The target is a PemK-like protein from Eubacteriales, and the sequence used here may be just one domain of it. The site is a helical stretch near its C-terminus, together with neighboring strands and a loop near the N-terminus.

Target sequence: MITEGEIWLVNFPFEENPNQFLPRPVIVLNVDLPQILSTKVTKHDPRATDRYDTPIQYWKEANLKYPSTARVSKTVPLKLSNFIHFIGRANFNDLLKIQEMYTEFFFKHM

The binder is a 113-residue nanobody (VHH), starting from: DVQLVESGGGLVQPGGSLRLSCAASESISPGSIMAWYRQGPGEQRELVAVILALDVTLYADSVKGRFTISRDNAKNMVYLLMSNLRPEDTAVYYCNRFEFEPWGQGTQVTVSS

Predicted complex (target, then binder):
């Protein structure tokens, strides 16, 4: 069962070409089946051009190999069929920060 | 699929209090985002309160300081405690997960002098 705070490798469908996929790590923000709201995770530092990029403070605990960033502006609904394999579980303080940032992002871009 | 049923609404005088309840048909993850929305007469549905991981809460400015969202995961319940109610709080109140999903019937709150 996929739950909030889990980090997974997923097949990410392109909006322009939905039959094309790019494997990406994500953090699960909210589960409302059949949709699983998920945020892209990257090993790159937060970008100066996107204030919603959120560092993952407890990345080792989450089984990530490098300091990582949640790219909140890259949050999409996924289906269970997109999920490839489990990576780890984020510390709840990191999950909270990402959810707070996503709530702000969602409200401003509605 | 988790079903959510709202209750606890009613008629109340300005300055009064009500506690709304939201019963979930199955366990709610402690990391889940849960929310209360409301829709007044002739208005669009608006977000009122959100509860996040670690029970951190966020509120619309119009209710900040007067409303409190909370949850009891052991009972599969989410609550909205409303204090110092005003006529403009009159609305149908809906409990929902943060994402758009089918809305329940809601619970009517009427604040009338």
């Amino acid at each position: 069962m996929i739950t909030e705070g889990e980090i997974w490798l997923v097949n990410f469908p392109f909006e322009e070409n939905p039959n094309q996929f790019l494997p990406r790590p994500v953090i699960v923000l909210n589960v409302d089946l059949p949709q699983i709201l998920s945020t892209k995770v990257t090993k790159h530092d937060p970008r100066a051009t996107d204030r919603y990029d959120t560092p993952i403070q407890y990345w080792k605990e989450a089984n990530l190999k490098y300091p990582s960033t949640a790219r909140v502006s890259k949050t999409v609904p996924l289906k269970l069929s997109n999920f490839i394999h489990f990576i780890g579980r984020a510390n709840f303080n990191d999950l909270l920060k990402i959810q707070e940032m996503y709530t702000e992002f969602f409200f401003k871009h509605m | 699929d988790v079903q959510l049923v709202e209750s606890g609404g009613g008629l109340v005088q300005p300055g009064g209090s009500l506690r709304l309840s939201c019963a979930a048909s199955e366990s709610i993850s402690p990391g889940s985002i849960m929310a209360w929305y409301r829709q007044g007469p002739g208005e669009q549905r608006e977000l009122v309160a959100v509860i996040l991981a670690l029970d951190v809460t966020l509120y619309a400015d119009s209710v900040k300081g007067r409303f409190t969202i909370s949850r009891d995961n052991a009972k599969n319940m989410v609550y909205l405690l409303m204090s110092n109610l005003r006529p403009e709080d009159t609305a149908v109140y809906y409990c929902n997960r943060f994402e758009f999903e089918p809305w329940g019937q809601g619970t009517q709150v009427t604040v009338s002098s």

Numbering runs sequentially along each chain and follows no antibody scheme. Every structure and outcome below is a model's prediction, plausible but never checked by experiment.

At the start, the binder's CDR1 reaches target Glu4, Asn30 and Gln99. CDR2 lies along the target's helical surface from Phe92 to Thr103, while CDR3 meets Val31 and Asp32 on a strand and Tyr102, Thr103 and Phe106 on the helix. Each candidate is built on, and compared with, the best design so far, which I'll call the incumbent. Substitutions always refer to the binder.

In terms of binding the target, Phe98Tyr presumably makes the binder far inferior to the incumbent. Phe98, in CDR3, rests against target Tyr102, Thr103 and Phe106, and with tyrosine the model cannot place the binder reliably. Tyrosine adds only a hydroxyl, so my inference is that this largely nonpolar spot lacks either the room or a partner for it.

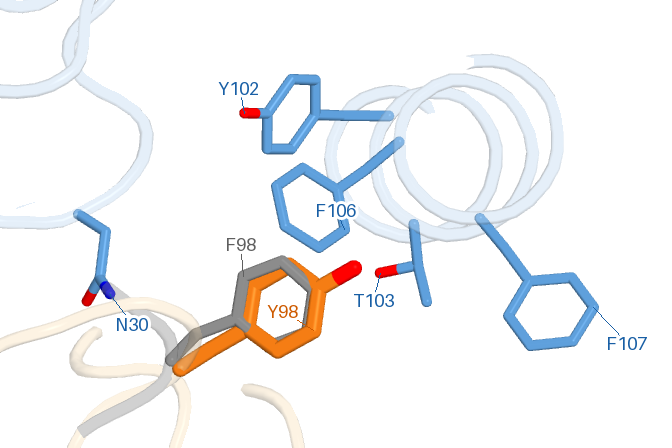
Phe98Tyr overlaid on the earlier design's pose near target Tyr102, Thr103 and Phe106, with the old side chain gray, the new one orange and target residues blue. The close-ups each come from a single predicted structure, whose polar contacts are dashed; only those that persist from model to model count as bonds in the text.

Think of Glu99Gly as a large predicted upgrade to binding. Binder Glu99, in CDR3, presses against target Asp32, putting negative charges side by side. Glycine makes no lasting contact itself, but its surroundings change: binder Glu101 no longer sits close to Asp32, the Phe98 backbone hydrogen-bonds to target Asn30, and binder Phe100 reaches Asn30 and Val31. Relief of repulsion probably helps, and glycine's flexibility may let the loop settle. This becomes the incumbent.

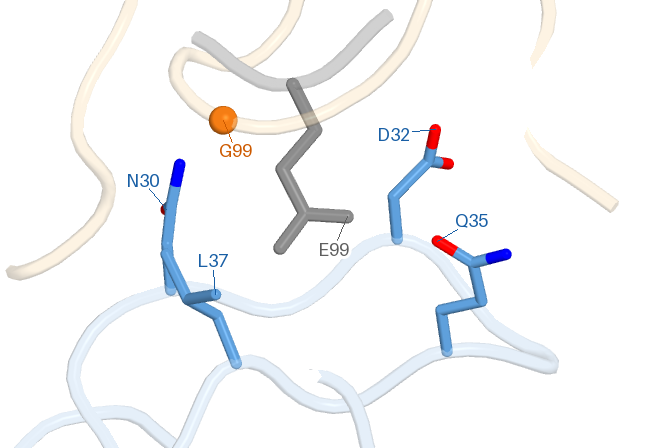
Glu99Gly with target Asn30, Asp32, Gln35 and Leu37.

Computationally, the binder carrying Phe100Gln compares very unfavorably with the incumbent. The CDR3 phenylalanine spreads across target Asn30, Val31, Asp32, Gln35 and Leu37, whereas glutamine keeps only Asp32. A flexible, polar side chain seems a poor replacement for a broad nonpolar ring lying on these strands.

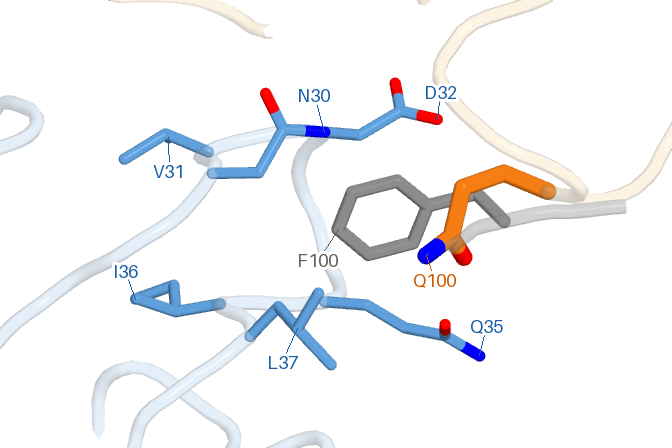
Phe100Gln with target Asn30, Val31, Asp32, Gln35 and Leu37.

For the Leu54His + Phe98Arg variant, predicted affinity declines sharply. Leu54, in CDR2, normally touches target Phe92 and Leu96, and Phe98 occupies the patch around target Tyr102 and Phe106. The variant has no dependable docked structure. Both substitutions put polar groups against greasy surfaces, so either or both could be responsible.

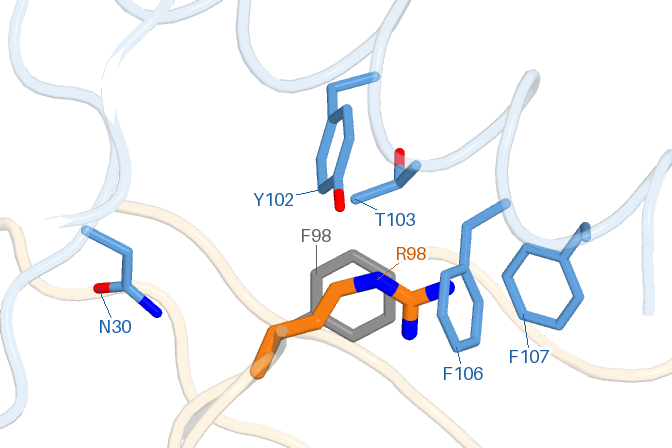
Phe98Arg overlaid on the earlier design's pose, with target Asn30, Tyr102, Thr103 and Phe106.

As far as binding goes, Phe100Tyr presumably leaves the binder well behind the incumbent. Tyrosine retains target Asp32 and Gln35 but loses the contacts phenylalanine has with Asn30, Val31 and Leu37. Aromaticity alone is apparently not enough. Taken with the glutamine result, this suggests the spot disfavors a polar tip.

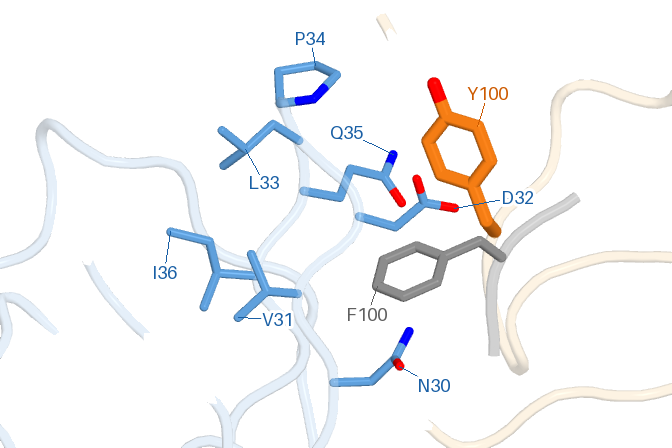
Phe100Tyr with target Asn30, Val31, Asp32 and Gln35.

Think of Ile33Pro + Phe98Leu as neutral for predicted binding. In CDR1, proline preserves isoleucine's contacts with target Asn30 and Gln99, including the backbone hydrogen bond to Asn30. Leu98 keeps its own bond to Asn30 and still meets Tyr102 and Thr103, but loses Phe106. Elsewhere, binder Ser32 bonds to Asn30, Tyr37 reaches Phe106 and Val50 reaches Thr103, while binder Ala53 loses Leu96 and its bond to Gln99. Gains and losses may cancel, and the incumbent stays.

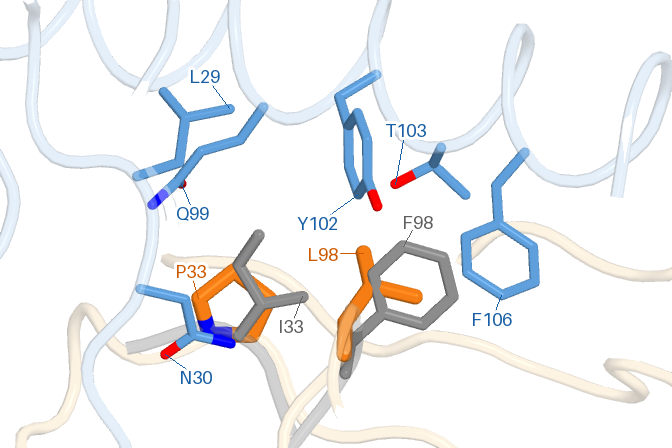
Ile33Pro + Phe98Leu with target Asn30, Gln99, Tyr102, Thr103 and Phe106.

In the calculations, the binder carrying Ile33Asn binds far less favorably than the incumbent. Isoleucine sits against target Asn30 and Gln99, and with asparagine the model finds no convincing arrangement. Those polar neighbors might seem to invite an amide, but the hydrogen bond here comes from the binder's backbone. The side chain's job is probably nonpolar packing.

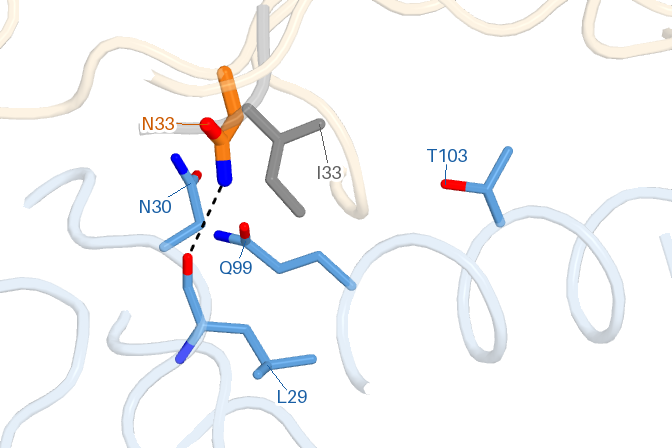
Ile33Asn with target Leu29, Asn30, Gln99 and Thr103.

With Leu54Ile + Arg97His, computed affinity drops steeply. Arg97, in CDR3, forms a salt bridge with target Asp32 and a hydrogen bond to the Val31 backbone. The shorter, mostly uncharged histidine touches Asp32 but makes neither bond. Ile54 keeps target Phe92 and loses Leu96. Binder Ala53 also loses Leu96 and its bond to Gln99, although Val50 gains Thr103. With both loops disturbed, the cost cannot be assigned to one substitution.

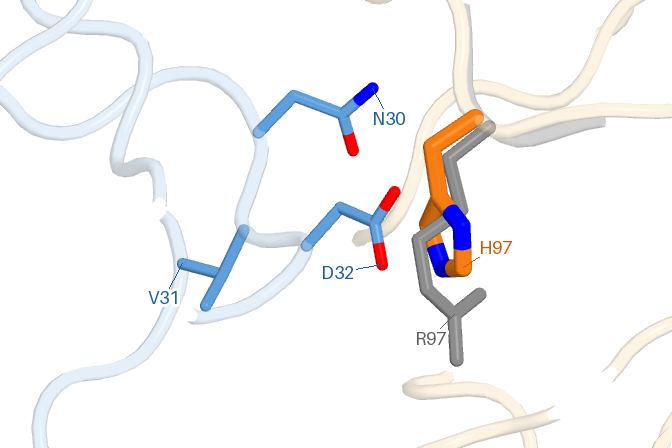
Arg97His with target Asn30, Val31 and Asp32.

In terms of binding, Leu58Met + Phe98Leu presumably makes the binder superior to the incumbent. Leu58, in CDR2, only grazes target Thr103, while the longer methionine lies against both Glu100 and Thr103. Leu98 keeps phenylalanine's contacts with Tyr102, Thr103 and Phe106, along with the backbone bond to Asn30. Binder Tyr37 gains Phe106 and Val50 gains Thr103, though Ala53 loses Leu96. Closer packing along the helix is a plausible explanation, but neither substitution is tested alone. Both are carried forward.

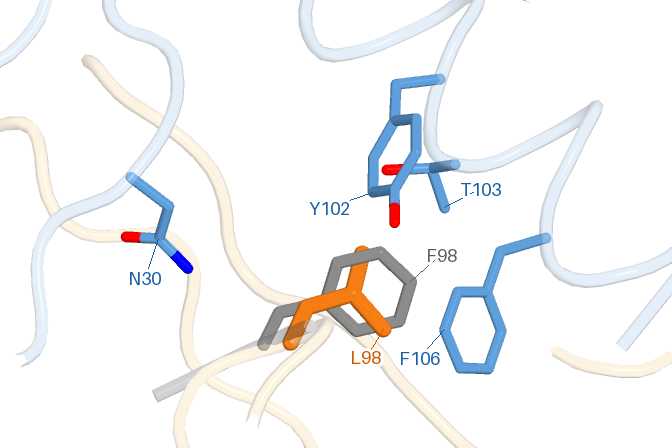
Phe98Leu with target Asn30, Tyr102, Thr103 and Phe106.

Treat Arg97Phe as a neutral substitution for modelled binding. Arginine's hydrogen bond to the target Val31 backbone goes, but the ring lies against Asn30 and Asp32, and binder Phe100 picks up Ile36. Extra packing may compensate for the lost polar contact. A positive charge does not appear essential here in this design, though arginine stays.

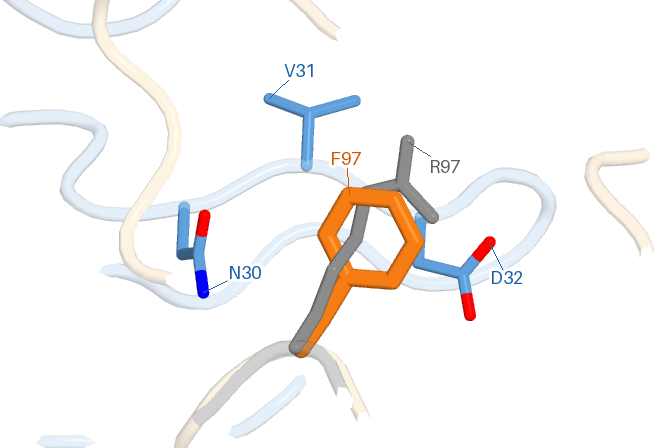
Arg97Phe with target Asn30, Val31 and Asp32.

Computationally, the binder carrying Ser29Gln binds comparably to the incumbent. The CDR1 serine hydrogen-bonds to target Glu4, which glutamine merely brushes. That bond probably contributes little, as is common at the edge of an interface where water competes. Serine is retained.

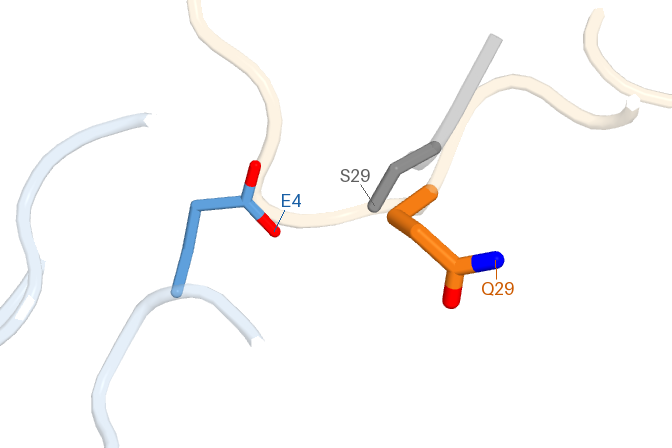
Ser29Gln with target Glu4.

For the Ser32His variant, predicted affinity declines. Ser32, also in CDR1, has only light contact with target Glu4 and Asn30, while histidine forms a hydrogen bond to Glu4. That looks like a gain, so the contacts do not explain the result. The larger ring may be awkward for the loop, but that is a guess.

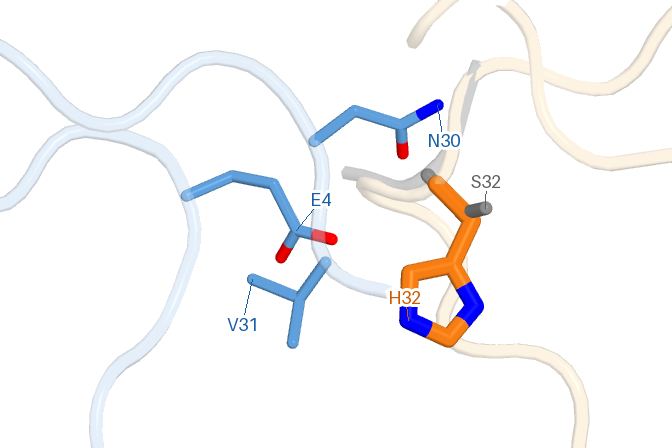
Ser32His with target Glu4, Asn30 and Val31.

As a binder, the Ile33Leu candidate is presumably on par with the incumbent. Leucine reproduces the contacts with target Asn30 and Gln99 and the backbone bond, and binder Ser32 adds a hydrogen bond to Asn30. The position seems to accept nonpolar side chains of differing shape. With no clear advantage to leucine, isoleucine stays.

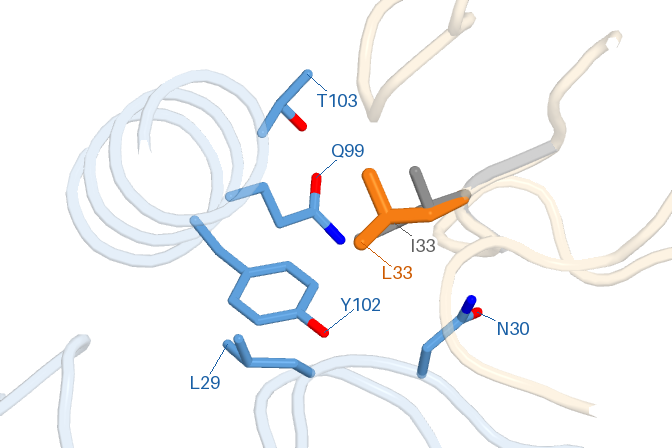
Ile33Leu with target Leu29, Asn30, Gln99 and Tyr102.

Think of Ala53Val as an upgrade to predicted binding. In the incumbent, this CDR2 alanine touches target Phe92 and hydrogen-bonds to Gln99 through its backbone. Valine keeps the bond and trades Phe92 for contacts with Leu95, Leu96 and Gln99. Its extra methyl groups likely fill space against the leucines that alanine leaves empty. This is the new incumbent.

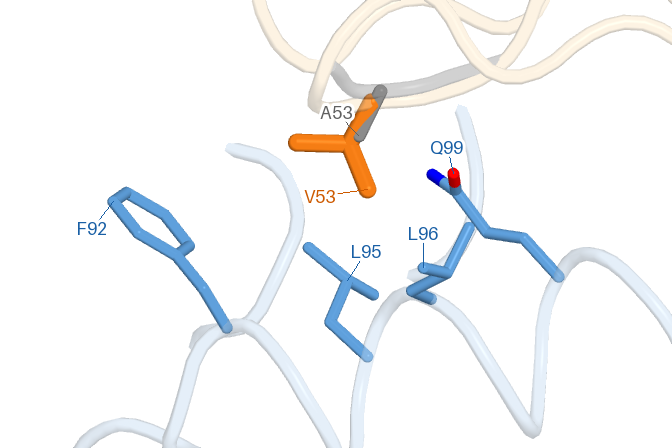
Ala53Val with target Phe92, Leu95, Leu96 and Gln99.

In the model, the binder carrying Leu52Val binds about as well as the incumbent. Leu52, in CDR2, spans target Leu96, Gln99 and Glu100, and the shorter valine reaches only Gln99. The lost contacts seem to carry little weight, perhaps because neighboring Val53 also covers Leu96. Leucine is kept.

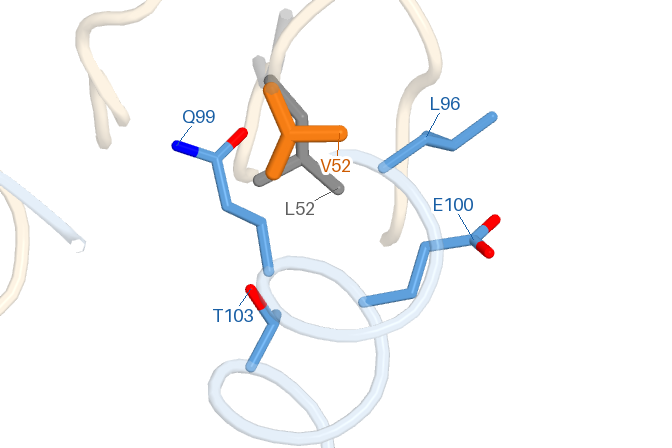
Leu52Val with target Leu96, Gln99, Glu100 and Thr103.

With Leu52Ile, computed affinity holds steady. Isoleucine touches the same target residues as leucine. Nearby, binder Val50 takes up a contact with target Phe107 as Ala60 loses one, and Val53 gains Phe92. Position 52 again looks tolerant of aliphatic side chains, and the incumbent is unchanged.

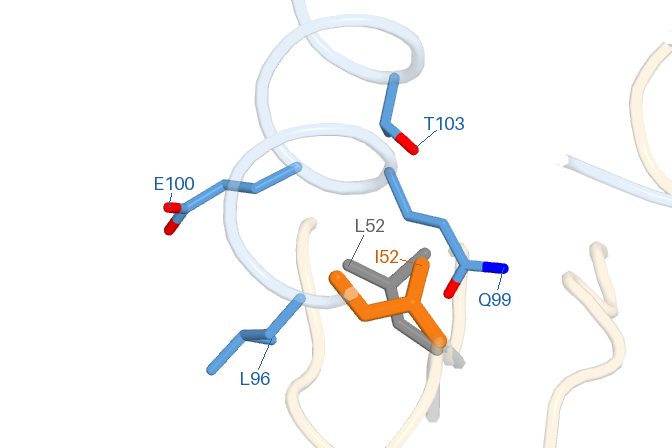
Leu52Ile with target Leu96, Gln99, Glu100 and Thr103.

In binding terms, Met58Ser presumably makes the binder inferior to the incumbent. Serine gives up methionine's contacts with target Glu100 and Thr103 and only skims Phe107. Binder Ala60 loses Phe107 too, and new contacts from Val53 to Phe92 and from Arg97 to Asn30 apparently do not make up the difference. This suggests that methionine's reach and nonpolar surface are useful here.

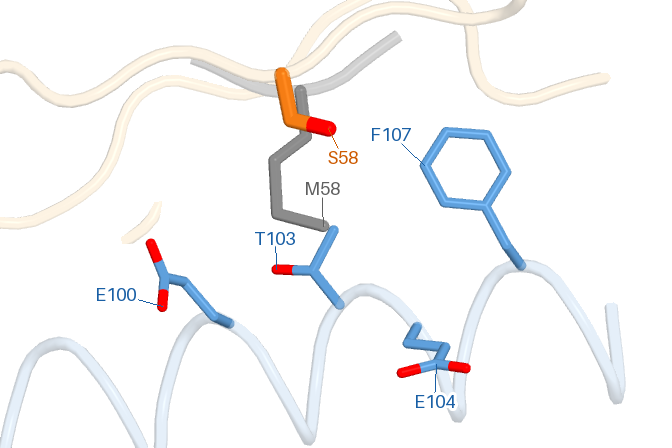
Met58Ser with target Glu100, Thr103, Glu104 and Phe107.

Think of Ile33Thr as a large downgrade to expected binding. Threonine hardly reaches target Asn30, losing both the backbone hydrogen bond and the Gln99 contact, and binder Val53 slips off Leu95. Threonine branches like isoleucine but is smaller and carries a hydroxyl. As with asparagine, the likely problem is too little nonpolar bulk to keep CDR1 seated.

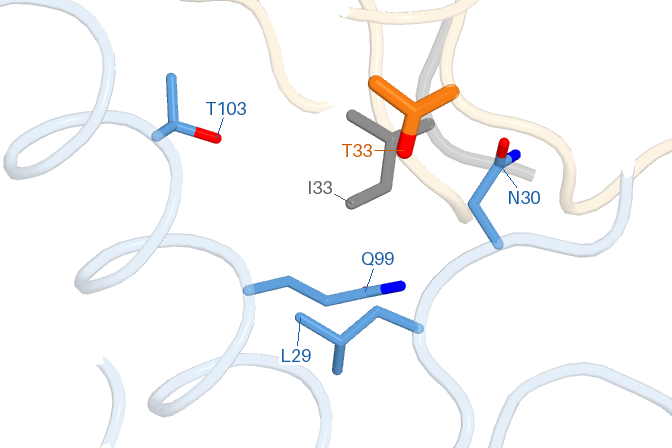
Ile33Thr with target Leu29, Asn30, Gln99 and Thr103.

The best design overall carries Ala53Val + Leu58Met + Phe98Leu + Glu99Gly. It is predicted to bind far better than the starting nanobody, and the model is confident about its interface.

Final sequence: DVQLVESGGGLVQPGGSLRLSCAASESISPGSIMAWYRQGPGEQRELVAVILVLDVTMYADSVKGRFTISRDNAKNMVYLLMSNLRPEDTAVYYCNRLGFEPWGQGTQVTVSS

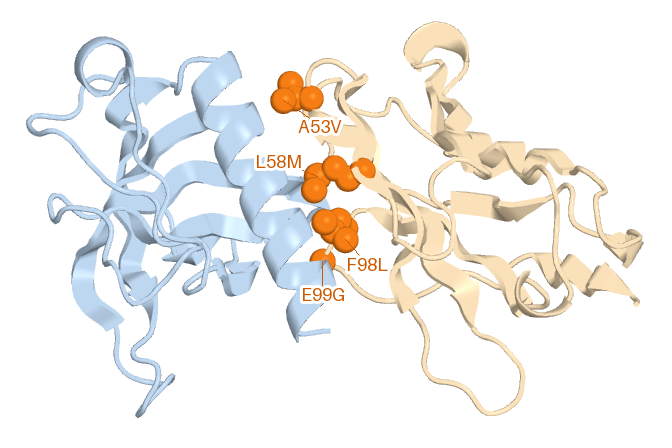
The whole final complex, with the target pale blue, the binder pale orange and side chains that differ from the start as orange spheres.

So what does this target want? On its strands, the predictions favor phenylalanine at binder position 100, lying across target Asn30, Val31, Asp32, Gln35 and Leu37, with glycine at binder position 99 in place of an acid facing Asp32. Binder positions 33 and 98 both hydrogen-bond to Asn30 through their backbones, and both do best with nonpolar side chains: isoleucine or leucine at 33, and leucine or phenylalanine at 98. Proline at 33 also appears tolerated, though it is seen only alongside another substitution.

Along the helical surface, the predictions favor valine at binder position 53 against target Leu95 and Leu96, and a long nonpolar side chain such as methionine at 58 against Glu100 and Thr103. Framework residues Tyr37, Leu47 and Ala60 cover target Phe106 and Phe107, although none is varied here. There is more freedom at binder positions 29, 52 and 97.

The things to avoid, on these predictions, are a negative charge beside target Asp32, polar side chains at binder positions 33, 98 and 100 (even tyrosine at the latter two), serine at 58 and histidine at 32. Leu54 is safest left alone, since it is replaced only in paired substitutions that fare poorly.